Scientist: The target is AlpA, a phage transcriptional regulator from Desulfovibrionaceae: MGGHSQKENGQLQNDLHKPERLLRLPAVLDRIGYKRSRFLDLVRQGVFPKPVKLGGRAVAWPESVVDDLVDRLVAGKGATHE

The starting binder is this nanobody: QVQLQESGGGLVQAGGSLRLSCTTSGFTSAIDLNSWFRQAPGEEREFVGAINVRSGNTYYADSVKGRFTISRDNAKNTFYLQMNSLKTEDTAVYYCAAIIYDYDAGEYYIYWGQGTQVTVSS

Modelled complex:
């Protein structure tokens, strides 16, 4: 296979300079299908990721963090399907 | 083009001090907040502190209040995290972040630095 002369391992480096969207609580809940109180309870318990602070009392979650959580729940690490 | 470059990490004894720097470049919009986060092995990334660029107001996690100070040098496009009275539990990778509001999308966006290691030995 002729792929070994390419930048095959360049994927290991994170592109930390790309922006990512910060999701407020309603958008997070919509993506994962949890009720507000249950989600926040799991955040307090350390089961779900903590938010970033936007100043004052406003918080948000990086989209990559939420997407990773969704992927883990779908992949069966916490899935409830069937 | 957008870059956040962290520096100043290293090994320091408990009770010591360290100053982290975060130099920003390539931003076409004004930064709304500079935030600092840290992540110890096996733990989630946690908030350390932030400065609102426009107001100058600073905010800190309870665990670092009175010991850590965030400041800015506009002439150098650099944010600083001064860490005093360091403890072994402060050992972590420290991340600089820039938070910007996108008026077109109505959303906040975050740019992450690559992190710099701080190790506090007893």
């Amino acid at each position: 296979m002729g792929g070994h002369s390419q930048k095959e391992n360049g994927q290991l480096q994170n592109d930390l300079h790309k922006p990512e969207r910060l999701l407020r609580l309603p958008a997070v809940l919509d993506r994962i299908g949890y009720k507000r109180s249950r989600f926040l309870d799991l955040v307090r318990q350390g089961v779900f990721p903590k938010p970033v602070k936007l100043g004052g009392r406003a918080v948000a979650w990086p989209e990559s963090v939420v997407d990773d959580l969704v992927d883990r729940l779908v992949a069966g690490k916490g899935a409830t399907h069937e | 083009q957008v870059q956040l470059q962290e520096s100043g990490g290293g090994l320091v004894q408990a009770g010591g001090s360290l100053r982290l720097s975060c130099t920003t470049s390539g931003f076409t919009s004004a930064i709304d907040l500079n935030s600092w986060f840290r992540q110890a092995p096996g733990e989630e990334r946690e908030f350390v502190g932030a400065i609102n660029v426009r107001s100058g107001n600073t905010y800190y996690a309870d665990s670092v209040k009175g010991r850590f100070t965030i400041s800015r040098d506009n002439a150098k496009n650099t944010f600083y995290l001064q860490m005093n009275s360091l403890k072994t539990e402060d050992t972590a990778v420290y991340y600089c972040a820039a938070i910007i509001y996108d008026y077109d999308a109505g959303e906040y966006y975050i740019y992450w630095g690559q992190g710099t290691q701080v190790t506090v030995s007893s």

How does it sit on the target?

Colleague: Its CDR3 loop lies along a target strand. Numbering each chain sequentially, binder Y108 and I110 make backbone hydrogen bonds with target L22 and E20, respectively. Binder L33, I99, Y108 and I110 cover a hydrophobic patch formed by target L22 and L54, while framework F37 and F47 meet target V52 and K53. Every structure and outcome here is computed, with nothing measured.

Scientist: Binder L33 rests on target L54, and Y111 on target P19. Is binding enhanced by the L33I, Y111R variant?

Colleague: No, it's predicted to be diminished, and no reliable binding arrangement emerges. Arginine may cover the proline ring less well, or isoleucine's branching may fit poorly.

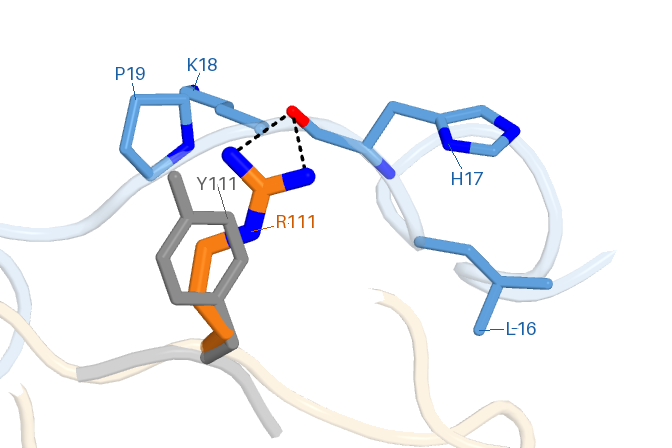
Y111R near target H17, K18 and P19, with the old side chain gray, the new one orange and target residues blue. In every panel, a dashed line is a polar contact in that particular model; the description keeps to bonds found in a majority of the models.

Scientist: Binder I99 touches both patch leucines, E107 target R21, I110 target E20 and L22, and Y111 target P19. Does combining I99M, E107Q, I110H and Y111D reduce binding?

Colleague: Yes, it reduces predicted binding, leaving the placement uncertain. Histidine and aspartate may be too polar for the target's leucine and proline surfaces.

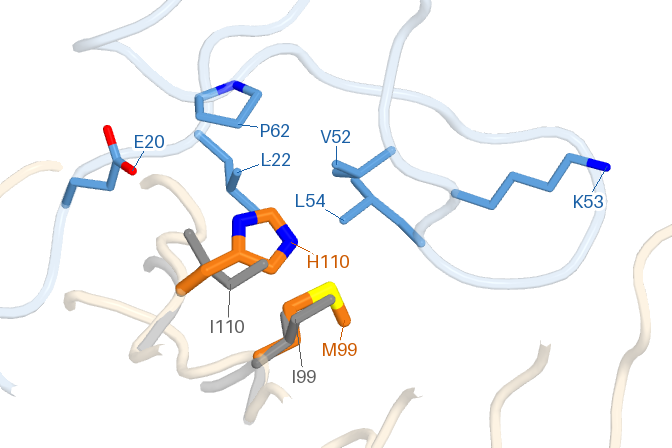
I99M and I110H overlaid on the earlier pose, near target E20, L22 and L54.

Scientist: A30S, N34E, V53T and I100T change residues with no steady hold on the target. Are they likely to be harmful?

Colleague: No, likely neutral. The replacements don't engage it either, which probably explains the tolerance. The starting design stays the baseline.

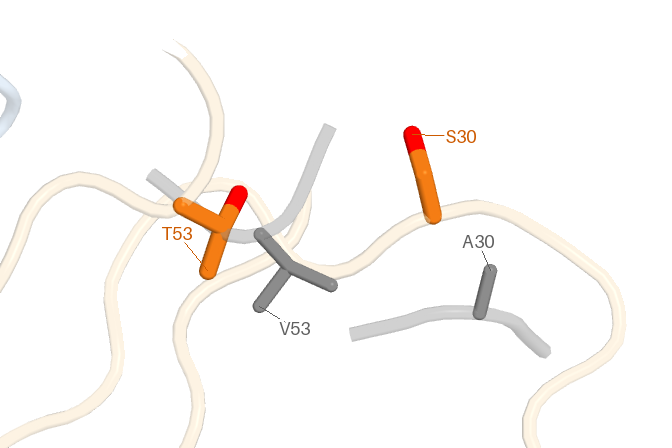
A30S and V53T, with no target residue close enough to draw.

Scientist: Binder Y59 grazes target G55 and G56, while E107, I110 and Y111 line target P19 through L22. Do Y59V, E107D, I110Y and Y111F enhance binding?

Colleague: No, modelled binding is diminished, and the contacts become uncertain. Tyrosine may crowd target L22, or the shorter aspartate may struggle to reach target R21.

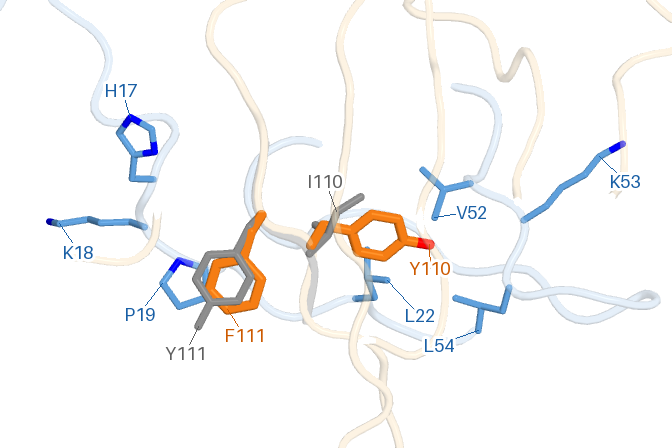
I110Y and Y111F overlaid on the earlier pose, near target P19, L22 and V52.

Scientist: Binder L33 and I99 cover the leucine patch, Y109 spans target P19 to R21, and S35 has no steady partner. Do L33D, S35T, I99L and Y109N reduce binding?

Colleague: Yes, they're predicted to, with no dependable pose. Burying aspartate against leucine is probably costly, and asparagine lacks tyrosine's broad ring.

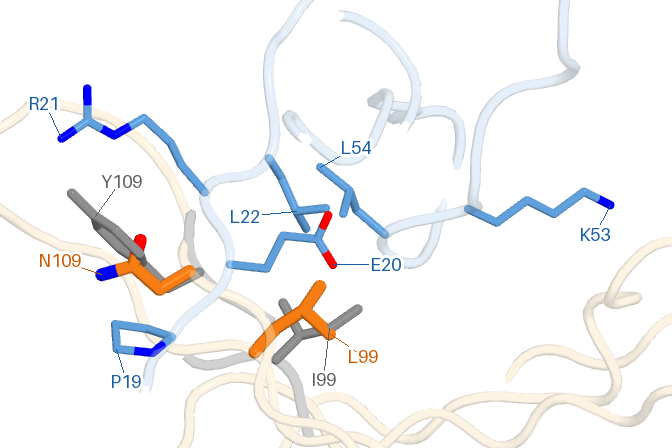
Y109N and I99L near target P19, R21, L22 and L54.

Scientist: Both Y109 and Y111 of the binder lean on target P19. Is Y109E with Y111W likely to be harmful?

Colleague: Yes, likely harmful. The geometry is unresolved, but glutamate could repel target E20, and tryptophan may be too bulky.

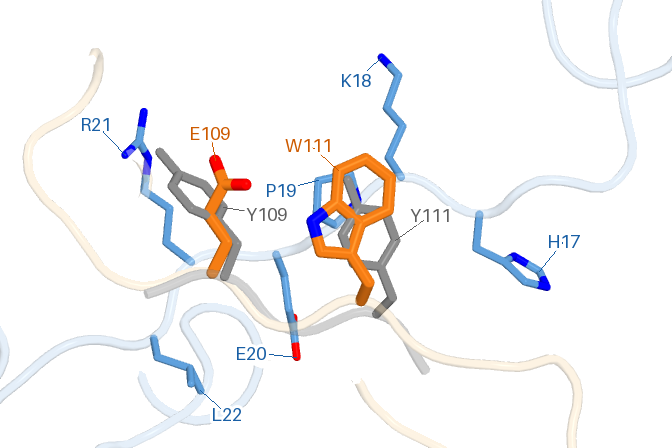
Y109E and Y111W near target P19, E20 and R21.

Scientist: Binder L33 meets target L54, Y109 lies along target P19 to R21, and Y101 has no lasting contact. Do L33G, Y101F and Y109F enhance binding?

Colleague: No, computed binding is diminished, without a clear placement. The phenylalanine swaps only remove hydroxyls, so I suspect glycine, which removes a whole side chain from the interface.

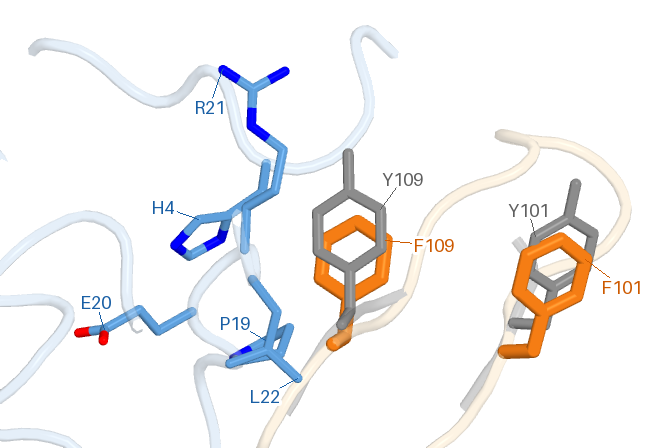
Y109F and Y101F with target H4, P19, E20 and R21.

Scientist: Binder Y59 skims target G55 and G56, and I99 sits on the leucine patch. Does Y59L with I99W reduce binding?

Colleague: Yes, predicted binding drops, and the pose is doubtful. Tryptophan may overfill the space at 99, though losing the ring at 59 could also matter.

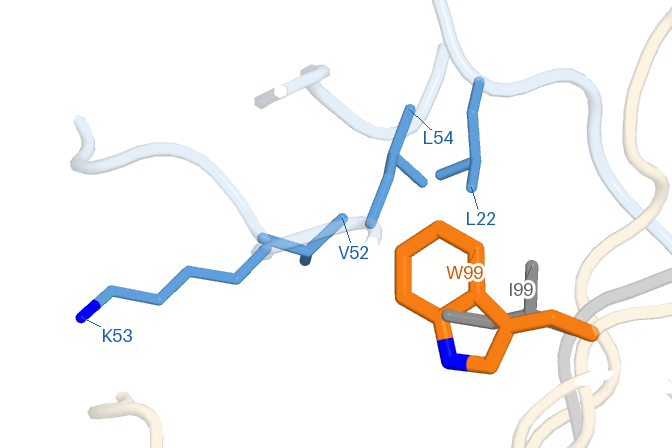
I99W overlaid on the earlier pose, near target L22, V52 and L54.

Scientist: Binder Y108 pairs with the backbone of target L22, E107 touches target R21, and S35 lacks a steady contact. Are S35G, E107D and Y108P likely to be harmful?

Colleague: Yes, likely harmful, with no trustworthy arrangement. Proline has no amide hydrogen and restricts the backbone, so it plausibly disrupts the strand pairing.

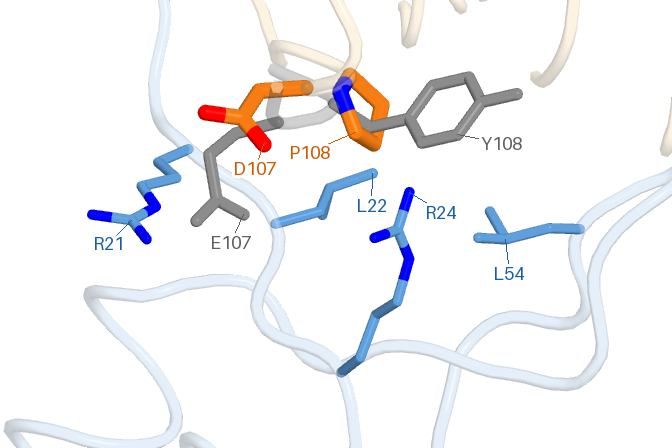
Y108P and E107D near target R21, L22, R24 and L54.

Scientist: Binder Y108 also presses its ring against target L22 and L54, whereas S55 has no regular partner. Is binding enhanced by S55D with Y108W?

Colleague: Yes, it's predicted to be greatly enhanced, and this becomes the baseline. W108 keeps the backbone bond and both leucine contacts, while D55 stays unengaged. The larger ring probably covers the patch more fully, although neither swap appears alone.

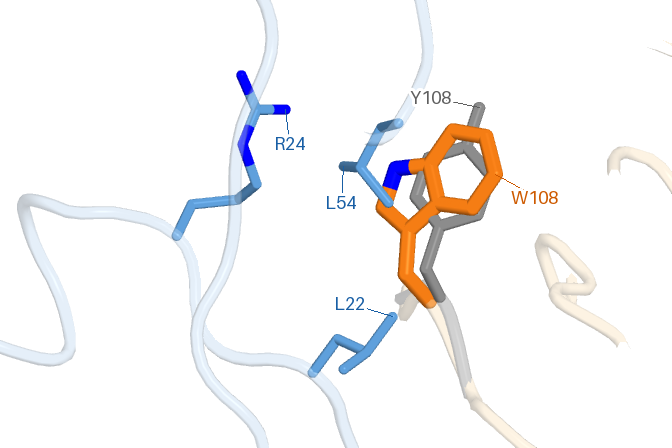
Y108W near target L22, R24 and L54.

Scientist: Binder Y109 touches target P19, E20 and R21, while N34 has no stable contact. Does N34L with Y109F reduce binding?

Colleague: No, predicted binding holds, and the baseline stays. L34 finds no partner, and F109 keeps target P19 and R21 but loses E20. The hydroxyl seems dispensable.

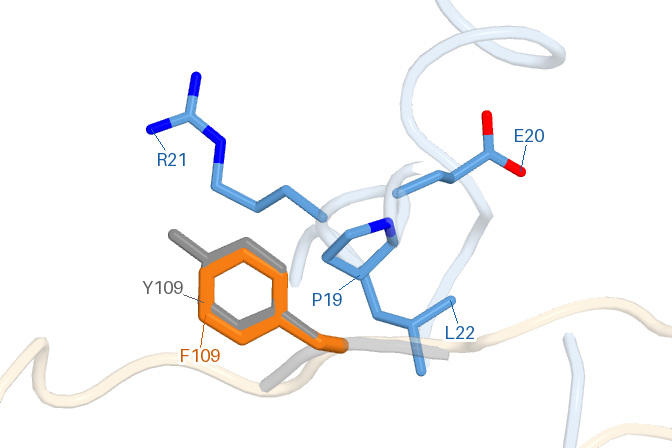
Y109F near target P19, E20, R21 and L22.

Scientist: Binder I110 lies against target E20 and L22, and Y111 against target P19. Is I110K with Y111W likely to be harmful?

Colleague: Yes, likely very harmful, and the binder can't be placed reliably. Lysine might look attractive beside target E20, but it probably sacrifices compact packing against L22. The tryptophan may contribute too.

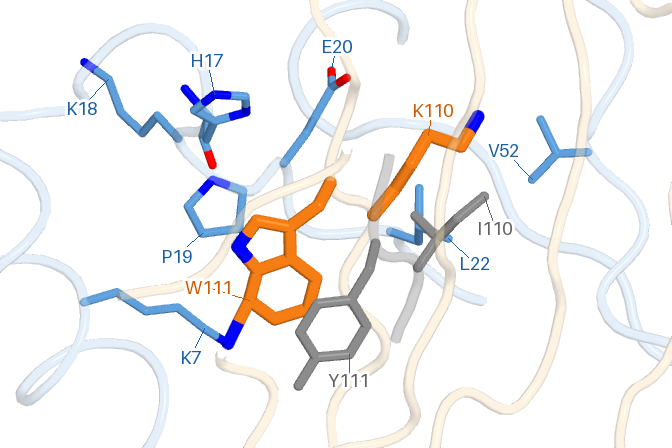
I110K and Y111W near target H17, P19, E20 and L22.

Scientist: Take A30S, N52D, N57S and Y109F. Of the old residues, only Y109 steadily touches the target, at P19 to R21. Is binding enhanced?

Colleague: Yes, modelled binding is enhanced, and all four join the baseline. F109 rests on target P19 and R21, D52 brushes target G55, and neither serine engages. Binder R54 gains a hydrogen bond to the backbone of target L54. Since Y109F looks neutral alongside N34L, the gain may come from CDR2 settling differently.

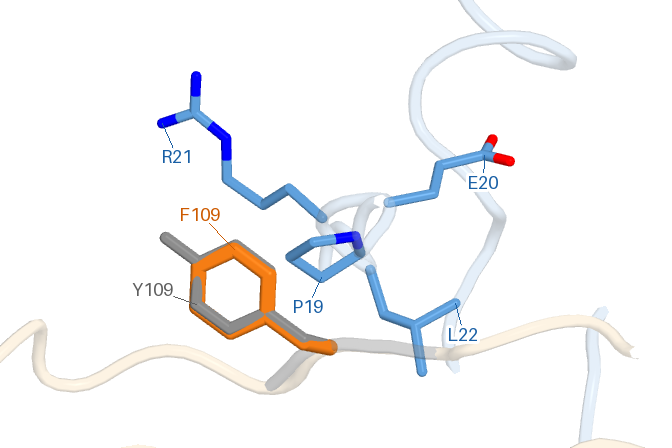
Y109F beside target P19, E20, R21 and L22.

Scientist: Binder Y59 now lies against target K53 and hydrogen-bonds to the backbone of target G56. Binder D32 and Y103 have no steady partners. Do D32N, Y59S and Y103R reduce binding?

Colleague: No, computed binding holds, though the swaps aren't kept. N32 and R103 stay unengaged. S59 still touches target K53, but the hydrogen bonds from binder positions 54 and 59 disappear. The contacts don't explain why that is tolerated.

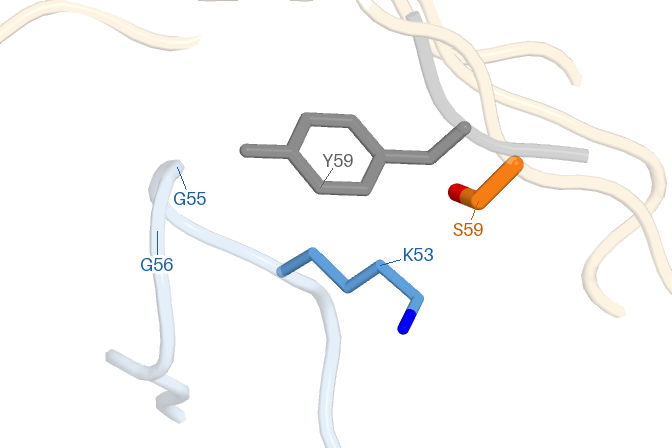
Y59S near target K53, G55 and G56.

Scientist: What about V53T, Y59S and A105T? Binder Y59 holds target K53 and G56, while the other two lack steady contacts. Is that likely to be harmful?

Colleague: Yes, likely harmful. S59 loses the hydrogen bond and only grazes target K53, although binder W112 picks up target P62. Neither threonine engages. Losing tyrosine may cost packing, but its effect seems to depend on the accompanying swaps.

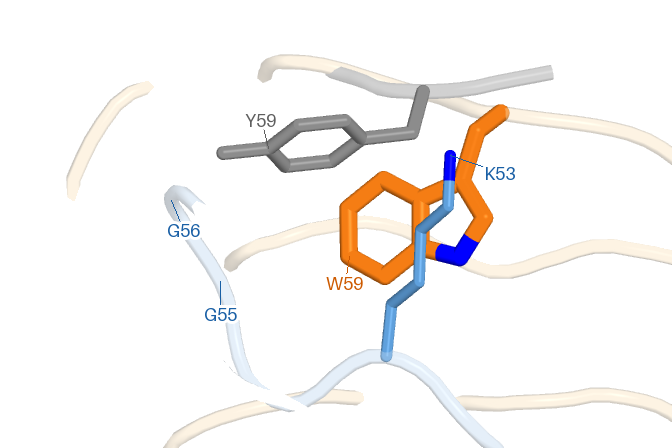
Y59S near target K53, with the old binder overlaid on the new pose.

Scientist: Binder L33 and R54 both contact target L54, Y59 meets target K53 and G56, and Y111 target P19. Do L33V, R54S, Y59W and Y111F enhance binding?

Colleague: No, it's predicted to be greatly diminished, and the binder shifts. V33, W59 and F111 retain packing partners, but the hydrogen bonds from 54 and 59 go. Another variant tolerates losing both, so the shift or altered packing may matter as well.

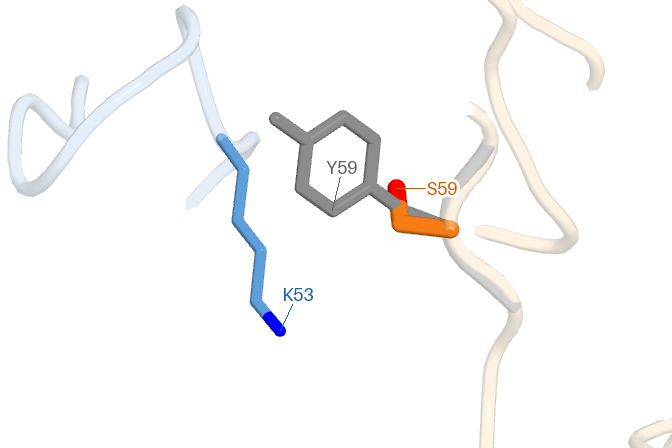
Y59W near target K53, G55 and G56.

Scientist: Binder Y111 rests on target P19, with D32 and Y103 still unengaged. Do D32N, Y103R and Y111I reduce binding?

Colleague: No, they increase predicted binding and enter the baseline. I111 touches target H17 as well as P19, and the backbone of binder L4 gains a hydrogen bond to that histidine. N32 and R103 make no steady contact. The compact isoleucine may let the target loop approach, though the charge changes could also help.

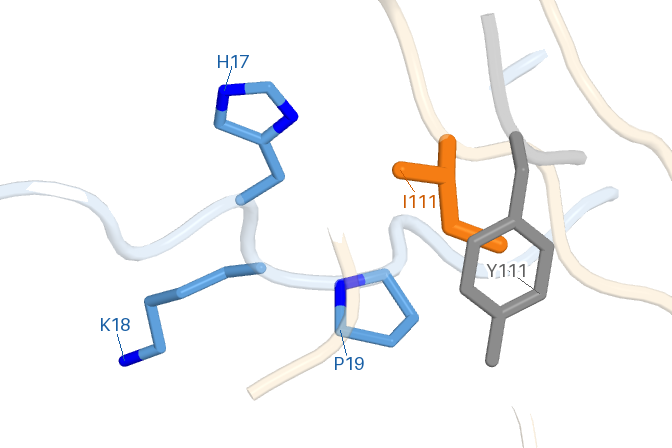
Y111I near target H17, K18 and P19.

Scientist: Binder E107 now forms a salt bridge with target R21. W108 covers the leucine patch, F109 target P19 to R21, and I111 target H17 and P19. Are E107Y, W108I, F109I and I111A likely to be harmful?

Colleague: Yes, likely very harmful, with no convincing pose. Removing a charge pair and shrinking three packing side chains probably strips away much of CDR3's grip.

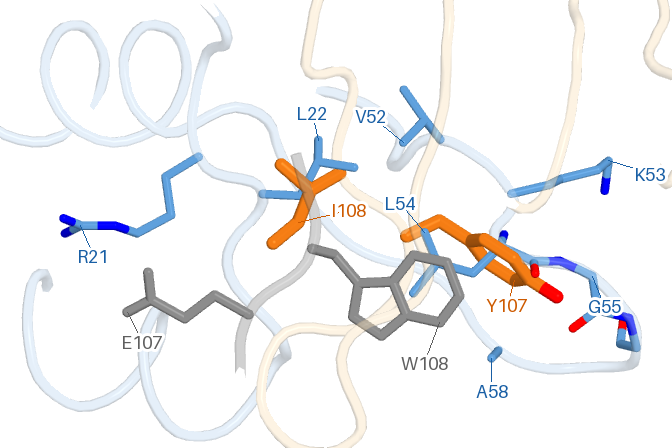
W108I and E107Y overlaid on the earlier pose, near target R21, L22 and L54.

Scientist: Binder L33, W108 and I110 share the leucine patch, and the latter two pair with the target strand. Do L33G, W108L and I110L enhance binding?

Colleague: No, expected binding falls sharply, and the placement is unclear. Leucines could still make those backbone bonds, so lost side-chain bulk and altered shape are the likelier causes.

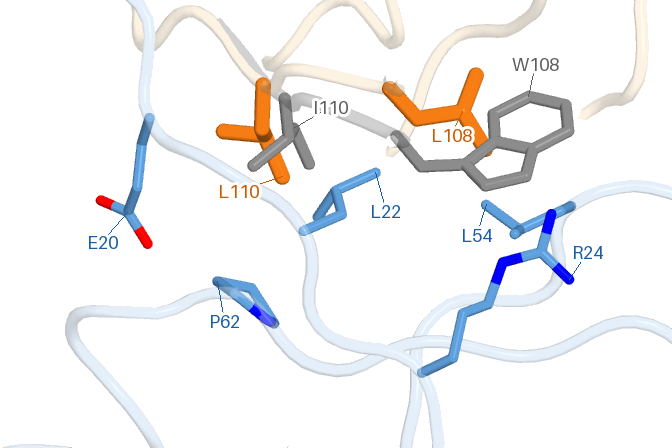
I110L and W108L near target E20, L22 and L54.

Scientist: Which design comes out best overall?

Colleague: The one carrying A30S, D32N, N52D, S55D, N57S, Y103R, Y108W, Y109F and Y111I. It's predicted to bind far better than the start, with moderate confidence in its interface. Its sequence is: QVQLQESGGGLVQAGGSLRLSCTTSGFTSSINLNSWFRQAPGEEREFVGAIDVRDGSTYYADSVKGRFTISRDNAKNTFYLQMNSLKTEDTAVYYCAAIIYDRDAGEWFIIWGQGTQVTVSS

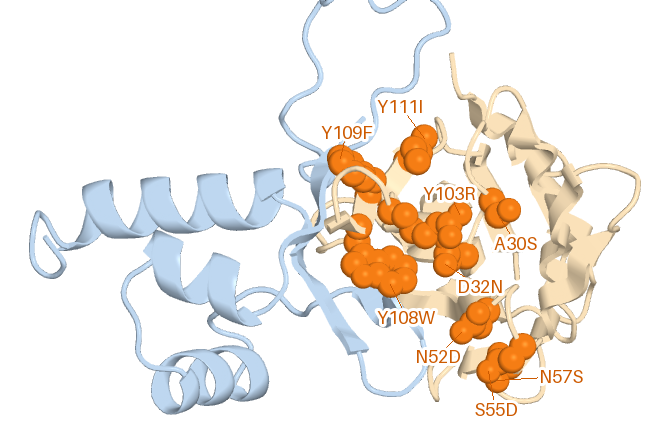
The final complex, with the target pale blue, the binder pale orange and side chains that differ from the start as orange spheres.

Scientist: So what does this target want from a binder?

Colleague: The predictions favor a CDR3 whose backbone pairs with target E20 and L22 while its side chains cover the adjoining hydrophobic surface. That means tryptophan at 108 over target L22 and L54, an aromatic ring at 109 along target P19 to R21, and isoleucines at 99 and 110 against target L22. On either side, they favor glutamate at 107 for target R21 and a compact hydrophobic residue, isoleucine, at 111 for target H17 and P19.

Binder L33, F37 and F47 add packing across target V52 to L54. Binder R54 and Y59 add hydrogen bonds to the target backbone, though these aren't always needed.

The predictions disfavor variants with proline or smaller aliphatic residues at 108, small polar or acidic residues at 109, tryptophan or a charge at 111, or replacements for L33, I99 and I110. Because the swaps come in groups, each single-position preference is an inference. Together they suggest that hydrophobicity alone isn't enough here, and that size and shape must fit too.